How does a nanobody grip a helical surface that mixes oily leucines with histidines, amides and charges of both signs? Covering the leucines keeps them out of water, but every polar group buried along the way needs a new partner. That is the problem posed by this site on a DUF4404 family protein from an Anaerolineales bacterium. All structures and binding outcomes here are computed; none is measured.

Target sequence: MDNKENQTQVHTLLRQLHHELRHVDQISDRDRELLNHLSQHLEAALAQAGQPDEPLSSRLEAAVAELTTTHATIVSLLNQISAALSNMGI

Starting nanobody: QVQLQESGGGLVQPGGSLRLSCAASGRTSSGDAMSWFRQAPGKEREFVAVAGGSGSGTFYADSVQGRFTVSRDDAKNTVYLQMNSLKPEDTAVYYCAINLGIFIRDEADYWGQGTQVTVSS

Predicted complex (target, then binder):
Amino acid sequence: MDNKENQTQVHTLLRQLHHELRHVDQISDRDRELLNHLSQHLEAALAQAGQPDEPLSSRLEAAVAELTTTHATIVSLLNQISAALSNMGI
Amino acid sequence: QVQLQESGGGLVQPGGSLRLSCAASGRTSSGDAMSWFRQAPGKEREFVAVAGGSGSGTFYADSVQGRFTVSRDDAKNTVYLQMNSLKPEDTAVYYCAINLGIFIRDEADYWGQGTQVTVSS
């Protein structure tokens, strides 16, 4: 699959995650910081030509394991983003 | 609930500098990403820069990297955009934005009214 097509899918999933986070009750400050940090890294990596040494999908999986949220839709979207990143080899 | 007021736009010659400011009021948090976008006539709004919340750092569009600097003063709920080495291609309405969820490049929860920046001989 073309990396530009996968990149568009990741941006679409991030937009969906953003909308879901607006509709849930409060998430913890720690979870917000993890998600914002991750989103910013994803956006930076997707915009740059280079690839990080550690796969972004691995970073996302580690962040998901640290989250305290139990919102199933949020976790599902994060897993879908991880899968899309893995398909891109990043 | 969140109001954003931009200032600092104007007319400047190529190679010049401007500093934009955006004051946020209402229900904001130091964890919220504060960002700048711009829209030239006839074009879609595009991302310029983000000052991420809670130590998440800064990130810039390739077209402005090295020329623009975003910063924030959390005590004043204000984000700044220092624009140096301005080019005619930088001419646009510049918008301040805040994301309450996560930062994403092409959408925000609240937008300011915009401030015009014109770079022309």

Numbering runs sequentially along each chain, not by an antibody scheme. Every swap is in the binder's loops (CDR1, CDR2 or CDR3), and the partners it touches belong to the target. Each step is compared with the incumbent, the best design so far.

## Step 1

Q: In CDR3, Gly101 grazes target His18, Leu21, Arg32 and Asn36, while Asp106 forms a salt bridge with Arg15. How does predicted binding shift, if at all, with Gly101Asn + Asp106Thr?

A: It shifts downward. The variant has no reliable pose, so its contacts cannot explain the result or single out either swap.

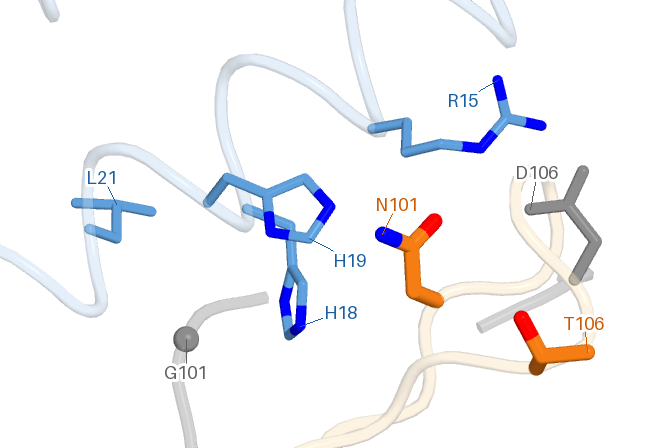
Gly101Asn + Asp106Thr overlaid on the incumbent's pose near target Arg15, His18 and Leu21, with old side chains gray, new ones orange and target residues blue. Each close-up shows one of several predicted models, with close polar atoms joined by dashes; the text goes by what most predictions agree on, which may be fewer bonds.

## Step 2

Q: Gly52 in CDR2 brushes target Gln40, and Gly101 sits lightly against His18, Leu21, Arg32 and Asn36. Is modelled binding worse or better with Gly52Leu + Gly101Asn?

A: Worse. Two flexible glycines gain side chains at once, but without a dependable pose the cause stays open.

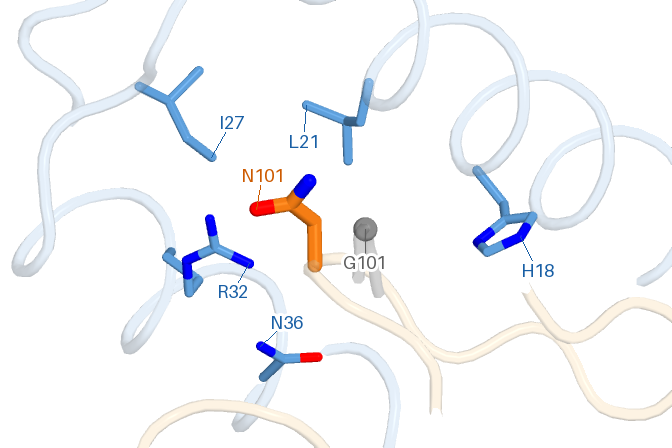
Gly101Asn overlaid on the incumbent's pose, near target Leu21, Arg32 and Asn36.

## Step 3

Q: The binder's Asp32, in CDR1, has no lasting partner, and Thr58 in CDR2 skims target Gln40. True or false: Asp32Ser + Thr58Val changes predicted binding very little.

A: True. Ser32 just reaches Asn36, and Val58 skims Gln40 as before. Both probably lie too far out to matter much, and the incumbent stays.

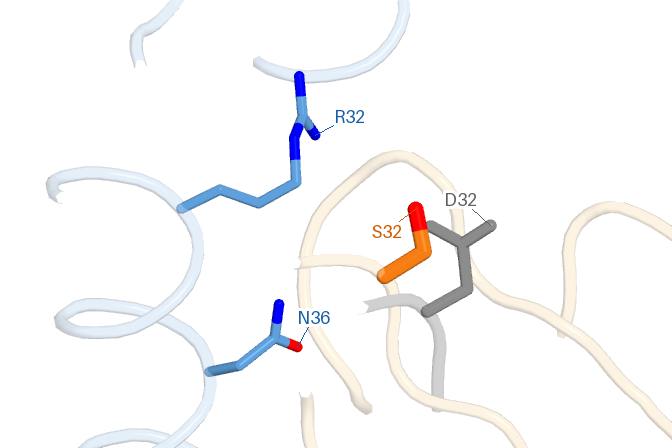
Asp32Ser beside target Arg32 and Asn36.

## Step 4

Q: Ser56 in CDR2 grazes target Asn36, His37 and Gln40. Asp109 in CDR3 hydrogen-bonds to His18 and lies against Arg22 in a salt bridge. Which way, if any, does computed binding move with Ser56Ala + Asp109Gln?

A: Downward, with no clear placement. Neutral glutamine cannot form that salt bridge, a plausible cost, though Ser56 also loses its hydroxyl.

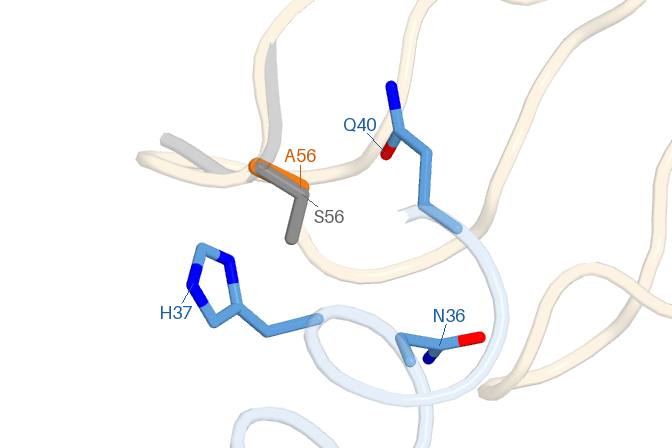
Ser56Ala overlaid on the incumbent's pose, near target Asn36, His37 and Gln40.

## Step 5

Q: Gly52 lies just at target Gln40, while Ile104 in CDR3 rests against Leu14, Arg15 and His18. Do we expect worse or better binding with Gly52Pro + Ile104Thr?

A: Worse, and the pose is uncertain. Smaller, more polar threonine may cover Leu14 poorly, and proline may also constrain CDR2.

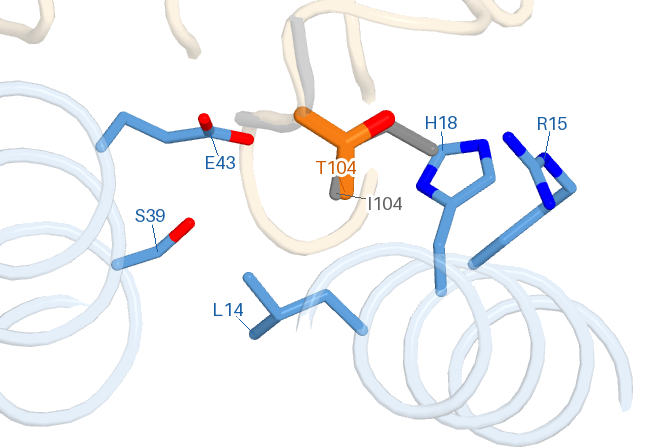
Ile104Thr overlaid on the incumbent's pose, near target Leu14, Arg15 and His18.

## Step 6

Q: Ser54 in CDR2 brushes target Glu33. Glu107 in CDR3 forms a salt bridge with Arg15 and a hydrogen bond to His19. True or false: Ser54His + Glu107Asp leaves modelled binding nearly unchanged.

A: False; it deteriorates, and no firm pose emerges. Aspartate keeps the charge but is one carbon shorter, so reach may be the trouble.

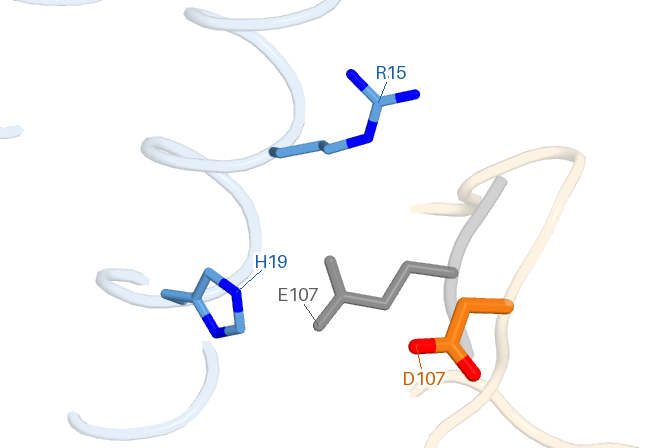
Glu107Asp beside target Arg15 and His19.

## Step 7

Q: Ser54 only skirts target Glu33, whereas Ile102 in CDR3 nestles among Leu17, His18, Leu21, Leu35 and Ser39, its backbone bonded to His18. How does predicted binding respond to Ser54Lys + Ile102Gln?

A: It falls, leaving no trustworthy pose. An amide among three leucines would give up water with little in return, making Gln102 the likelier cause.

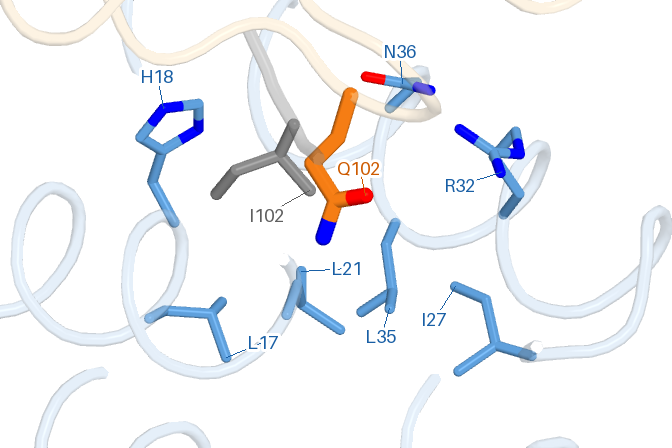
Ile102Gln overlaid on the incumbent's pose, among target Leu17, His18, Leu21 and Leu35.

## Step 8

Q: Ser56 lightly meets target Asn36, His37 and Gln40, and Asn99 in CDR3 leans on His18. Is computed binding worse or better with Ser56Gly + Asn99Ser?

A: Worse, with the placement unresolved. Both side chains shrink, which might loosen the loops or reduce contact with His18.

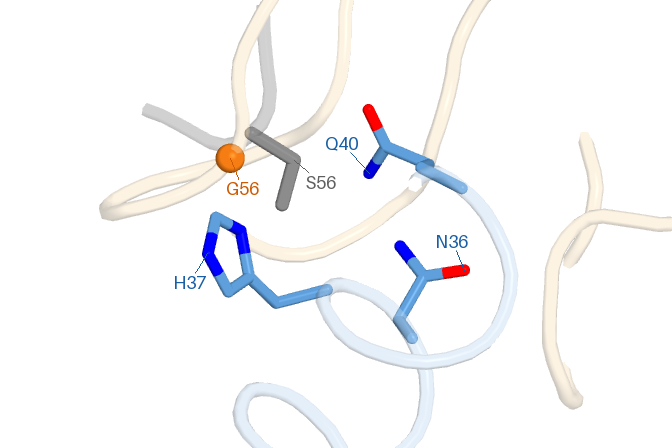
Ser56Gly beside target Asn36, His37 and Gln40.

## Step 9

Q: The backbone of Gly31 in CDR1 hydrogen-bonds to target Asn36, and Glu107 engages Arg15 and His19. True or false: Gly31Asp + Glu107Asp makes little difference to predicted binding.

A: False; it weakens, with no settled pose. Asp107 now appears in two losing pairs, though acidic Asp31 could also be unwelcome near target Glu33.

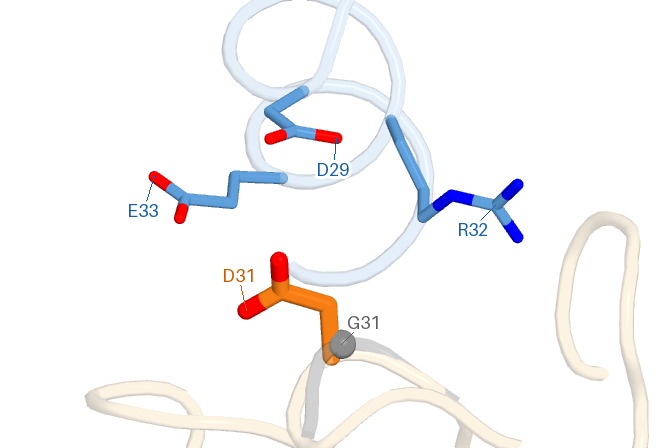
Gly31Asp overlaid on the incumbent's pose, near target Asp29, Arg32 and Glu33.

## Step 10

Q: In CDR2, Ser54 grazes target Glu33 and Gly57 grazes Gln40. Does modelled binding shift with Ser54His + Gly57Asn?

A: It hardly shifts, and the incumbent stays. His54 still only grazes Glu33, while Asn57 rests on His37 and hydrogen-bonds to it. An exposed bond may merely replace one with water. Since His54 is tolerated here, suspicion for step 6 moves toward Asp107.

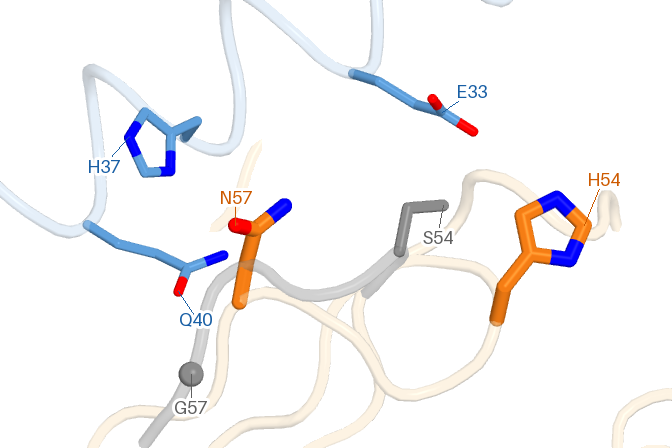
Gly57Asn + Ser54His beside target Glu33, His37 and Gln40.

## Step 11

Q: Gly31 bonds through its backbone to target Asn36, and Ile102 sits against Leu17, His18, Leu21, Leu35 and Ser39. Is predicted binding worse or better with Gly31Ala + Ile102Ala?

A: Worse, with no convincing pose. Alanine is nonpolar but probably too small for the leucine patch, although the loss of Gly31 could contribute.

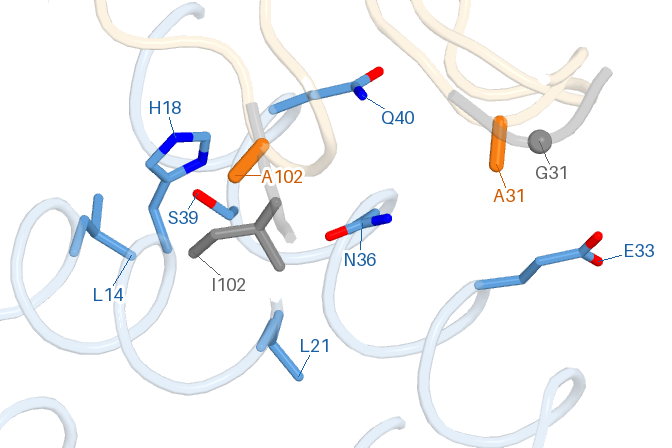
Ile102Ala + Gly31Ala near target His18, Leu21, Asn36 and Ser39.

## Step 12

Q: Ser56 skims target Asn36, His37 and Gln40. Arg105 in CDR3 holds Glu43 by a salt bridge and a backbone hydrogen bond. True or false: computed binding is much the same with Ser56Arg + Arg105Ser.

A: False; it declines, and the pose is unclear. Serine cannot replace the charge facing Glu43, and bulky Arg56 may crowd its own surroundings.

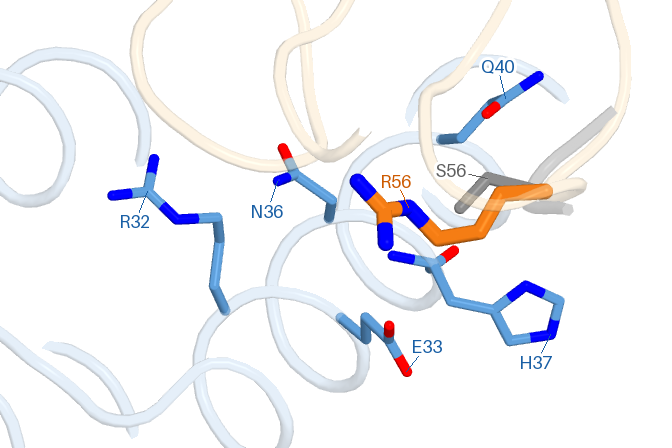
Ser56Arg overlaid on the incumbent's pose, near target Glu33, Asn36, His37 and Gln40.

## Step 13

Q: The binder's Asp32 lacks a steady contact, while Arg105 pairs with target Glu43. Where does predicted binding go with Asp32Ile + Arg105Ser?

A: Down, again without a reliable pose. Ser105 loses with a second companion, which points toward the missing arginine without proving it.

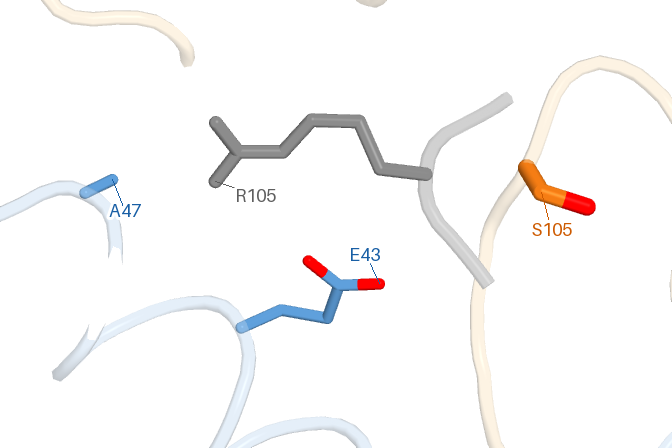
Arg105Ser overlaid on the incumbent's pose, near target Glu43 and Ala47.

## Step 14

Q: Phe103 in CDR3 bonds through its backbone to target Asn36 and Ser39 and lies on Glu43, the partner of Arg105. Is modelled binding worse or better with Phe103Asn + Arg105Ser?

A: Worse, and no placement is dependable. Asparagine could in principle keep the backbone bonds, but both side chains that meet Glu43 are gone.

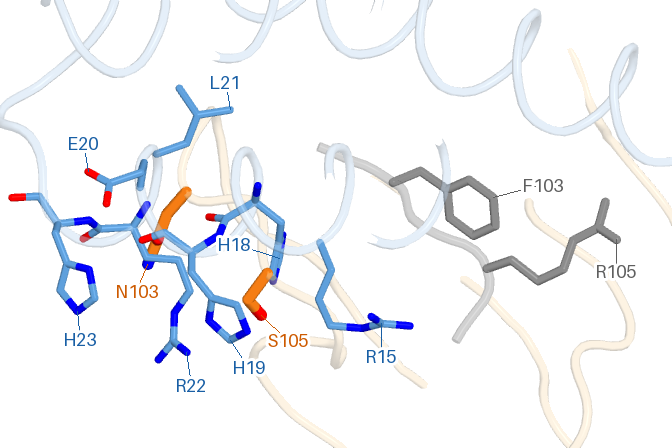
Phe103Asn + Arg105Ser overlaid on the incumbent's pose, with target Arg15, His18, His19 and Arg22.

## Step 15

Q: Gly52 brushes target Gln40, and Arg105 has its two links to Glu43. True or false: Gly52Leu + Arg105Leu has little effect on predicted binding.

A: False; it drops, with the pose undetermined. Leucine offers bulk without charge or side-chain hydrogen bonds, suggesting that size alone cannot stand in for Arg105.

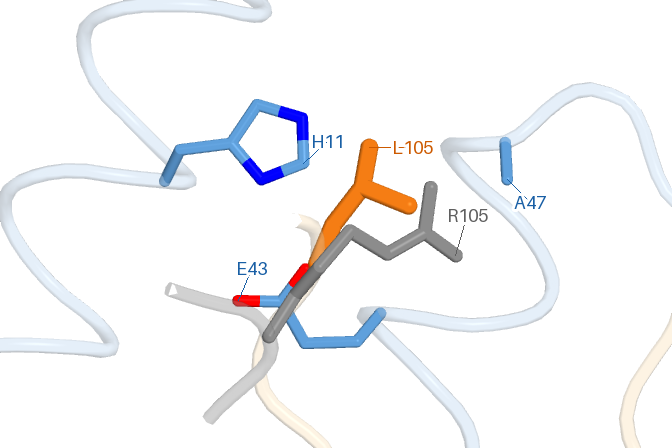
Arg105Leu beside target His11, Glu43 and Ala47.

## Step 16

Q: Leu100 in CDR3 grazes target Arg32, and Gly101 grazes His18, Leu21, Arg32 and Asn36. How does computed binding shift, if at all, with Leu100Glu + Gly101Asn?

A: It shifts upward, and both swaps enter a new incumbent. Glu100 makes a backbone hydrogen bond to Arg32. Asn101 settles against Leu21 and Arg32 and bonds backbone to backbone with Asn36.

Elsewhere, binder Ser56 now rests on and bonds to Gln40, and Glu107 leans on His18. Asn99 eases off His18, Ile102 loses its backbone bond there, and Asp109 keeps its salt bridge but no longer lies against Arg22.

Asn101 seems to fill unused space, and an acid may suit this arginine-rich neighborhood. Because Asn101 is also in the losing steps 1 and 2, its value probably depends on its company.

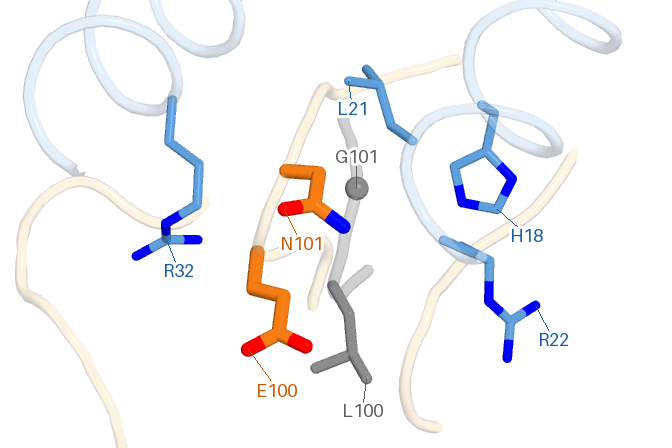
Gly101Asn + Leu100Glu beside target His18, Leu21, Arg22 and Arg32.

## Step 17

Q: Asp106 forms a salt bridge with target Arg15, while Asp109 pairs with Arg22 and hydrogen-bonds to His18. Is predicted binding worse or better with Asp106Tyr + Asp109Thr?

A: Far worse, with no credible pose. Losing Asp109 may hurt as it seems to in step 4, and a tyrosine ring may be too large at 106.

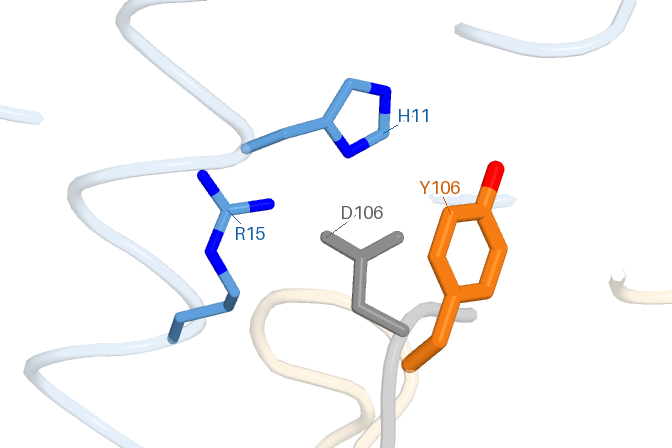
Asp106Tyr overlaid on the incumbent's pose, near target His11 and Arg15.

## Step 18

Q: Binder Asp32 now brushes target Asn36, and Asn99 brushes His18 and Asn36. True or false: Asp32Pro + Asn99Asp changes modelled binding very little.

A: False; it deteriorates sharply, and the pose is lost. Such faint contacts do not explain so large a drop. Proline may distort CDR1, or a new charge may unsettle the base of CDR3.

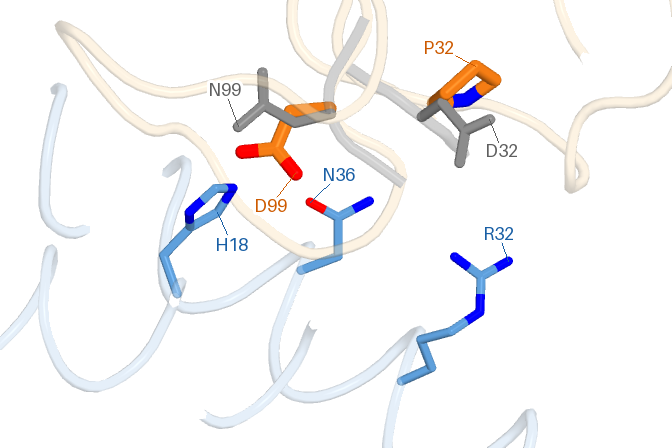
Asn99Asp + Asp32Pro overlaid on the incumbent's pose, near target His18, Arg32 and Asn36.

## Step 19

Q: Gly52 skims target Gln40, and Asp106 has its salt bridge with Arg15. Which way, if any, does predicted binding move with Gly52Leu + Asp106Thr?

A: Strongly upward, and both swaps are kept. Leu52 presses against Asn36, while Thr106 rests on His11 and hydrogen-bonds to Arg15.

The pose moves as well. Binder Ser56 gives up its hold on Gln40 to lie on Glu33 and make a backbone bond to His37. Phe59 settles on Gln40, and Gly31 loses its bond to Asn36.

Added packing at both ends of the interface may outweigh the lost salt bridge, though neither swap is isolated. Both appear earlier in losing pairs, so they may need each other, Glu100 or the shifted pose.

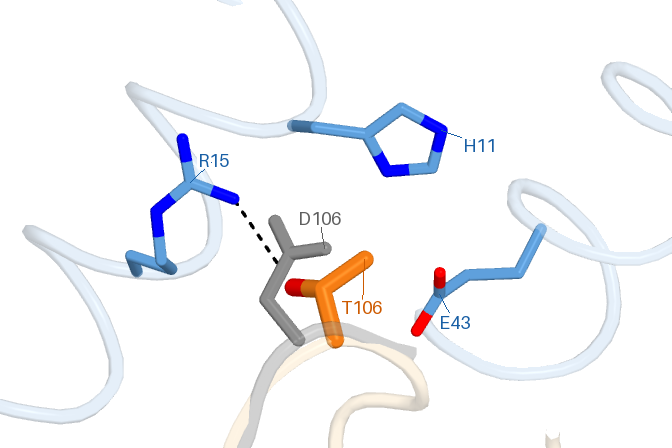
Asp106Thr beside target His11, Arg15 and Glu43.

## What this target wants

The best design carries Gly52Leu + Leu100Glu + Gly101Asn + Asp106Thr. It is predicted to bind far better than the start, with moderate confidence in its interface.

Final nanobody: QVQLQESGGGLVQPGGSLRLSCAASGRTSSGDAMSWFRQAPGKEREFVAVALGSGSGTFYADSVQGRFTVSRDDAKNTVYLQMNSLKPEDTAVYYCAINENIFIRTEADYWGQGTQVTVSS

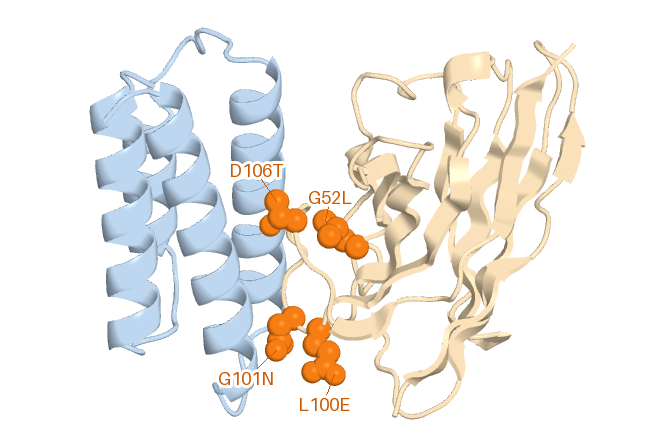
The whole final complex, with the target pale blue, the binder pale orange and side chains that differ from the start as orange spheres.

The predictions favor a CDR3 with a nonpolar center. Binder Ile102 covers target Leu17, Leu21 and Leu35, Ile104 covers Leu14, and Phe103 lies on Gln40 while its backbone bonds to Asn36, Ser39 and Gln40.

Around that center they favor well-placed polar groups: acids at binder positions 100 and 109 for target Arg22, a full-length glutamate at 107 for His19, and arginine at 105, which ends up bonded to Gln40 and resting on Glu43. Asn101 against target Leu21 and Ile27, Thr106 against His11 and Arg15, and Leu52 against Asn36 complete the fit, with support from binder Ser56 and Phe59.

They argue against smaller or polar residues at 102 to 104, shortening Glu107, neutralizing Arg105 or Asp109, and the prolines tried in CDR1 and CDR2. Since all swaps come in pairs, each warning is an inference. Extra contacts at the rim need not help, and a swap that loses in one combination can belong to the best predicted design in another.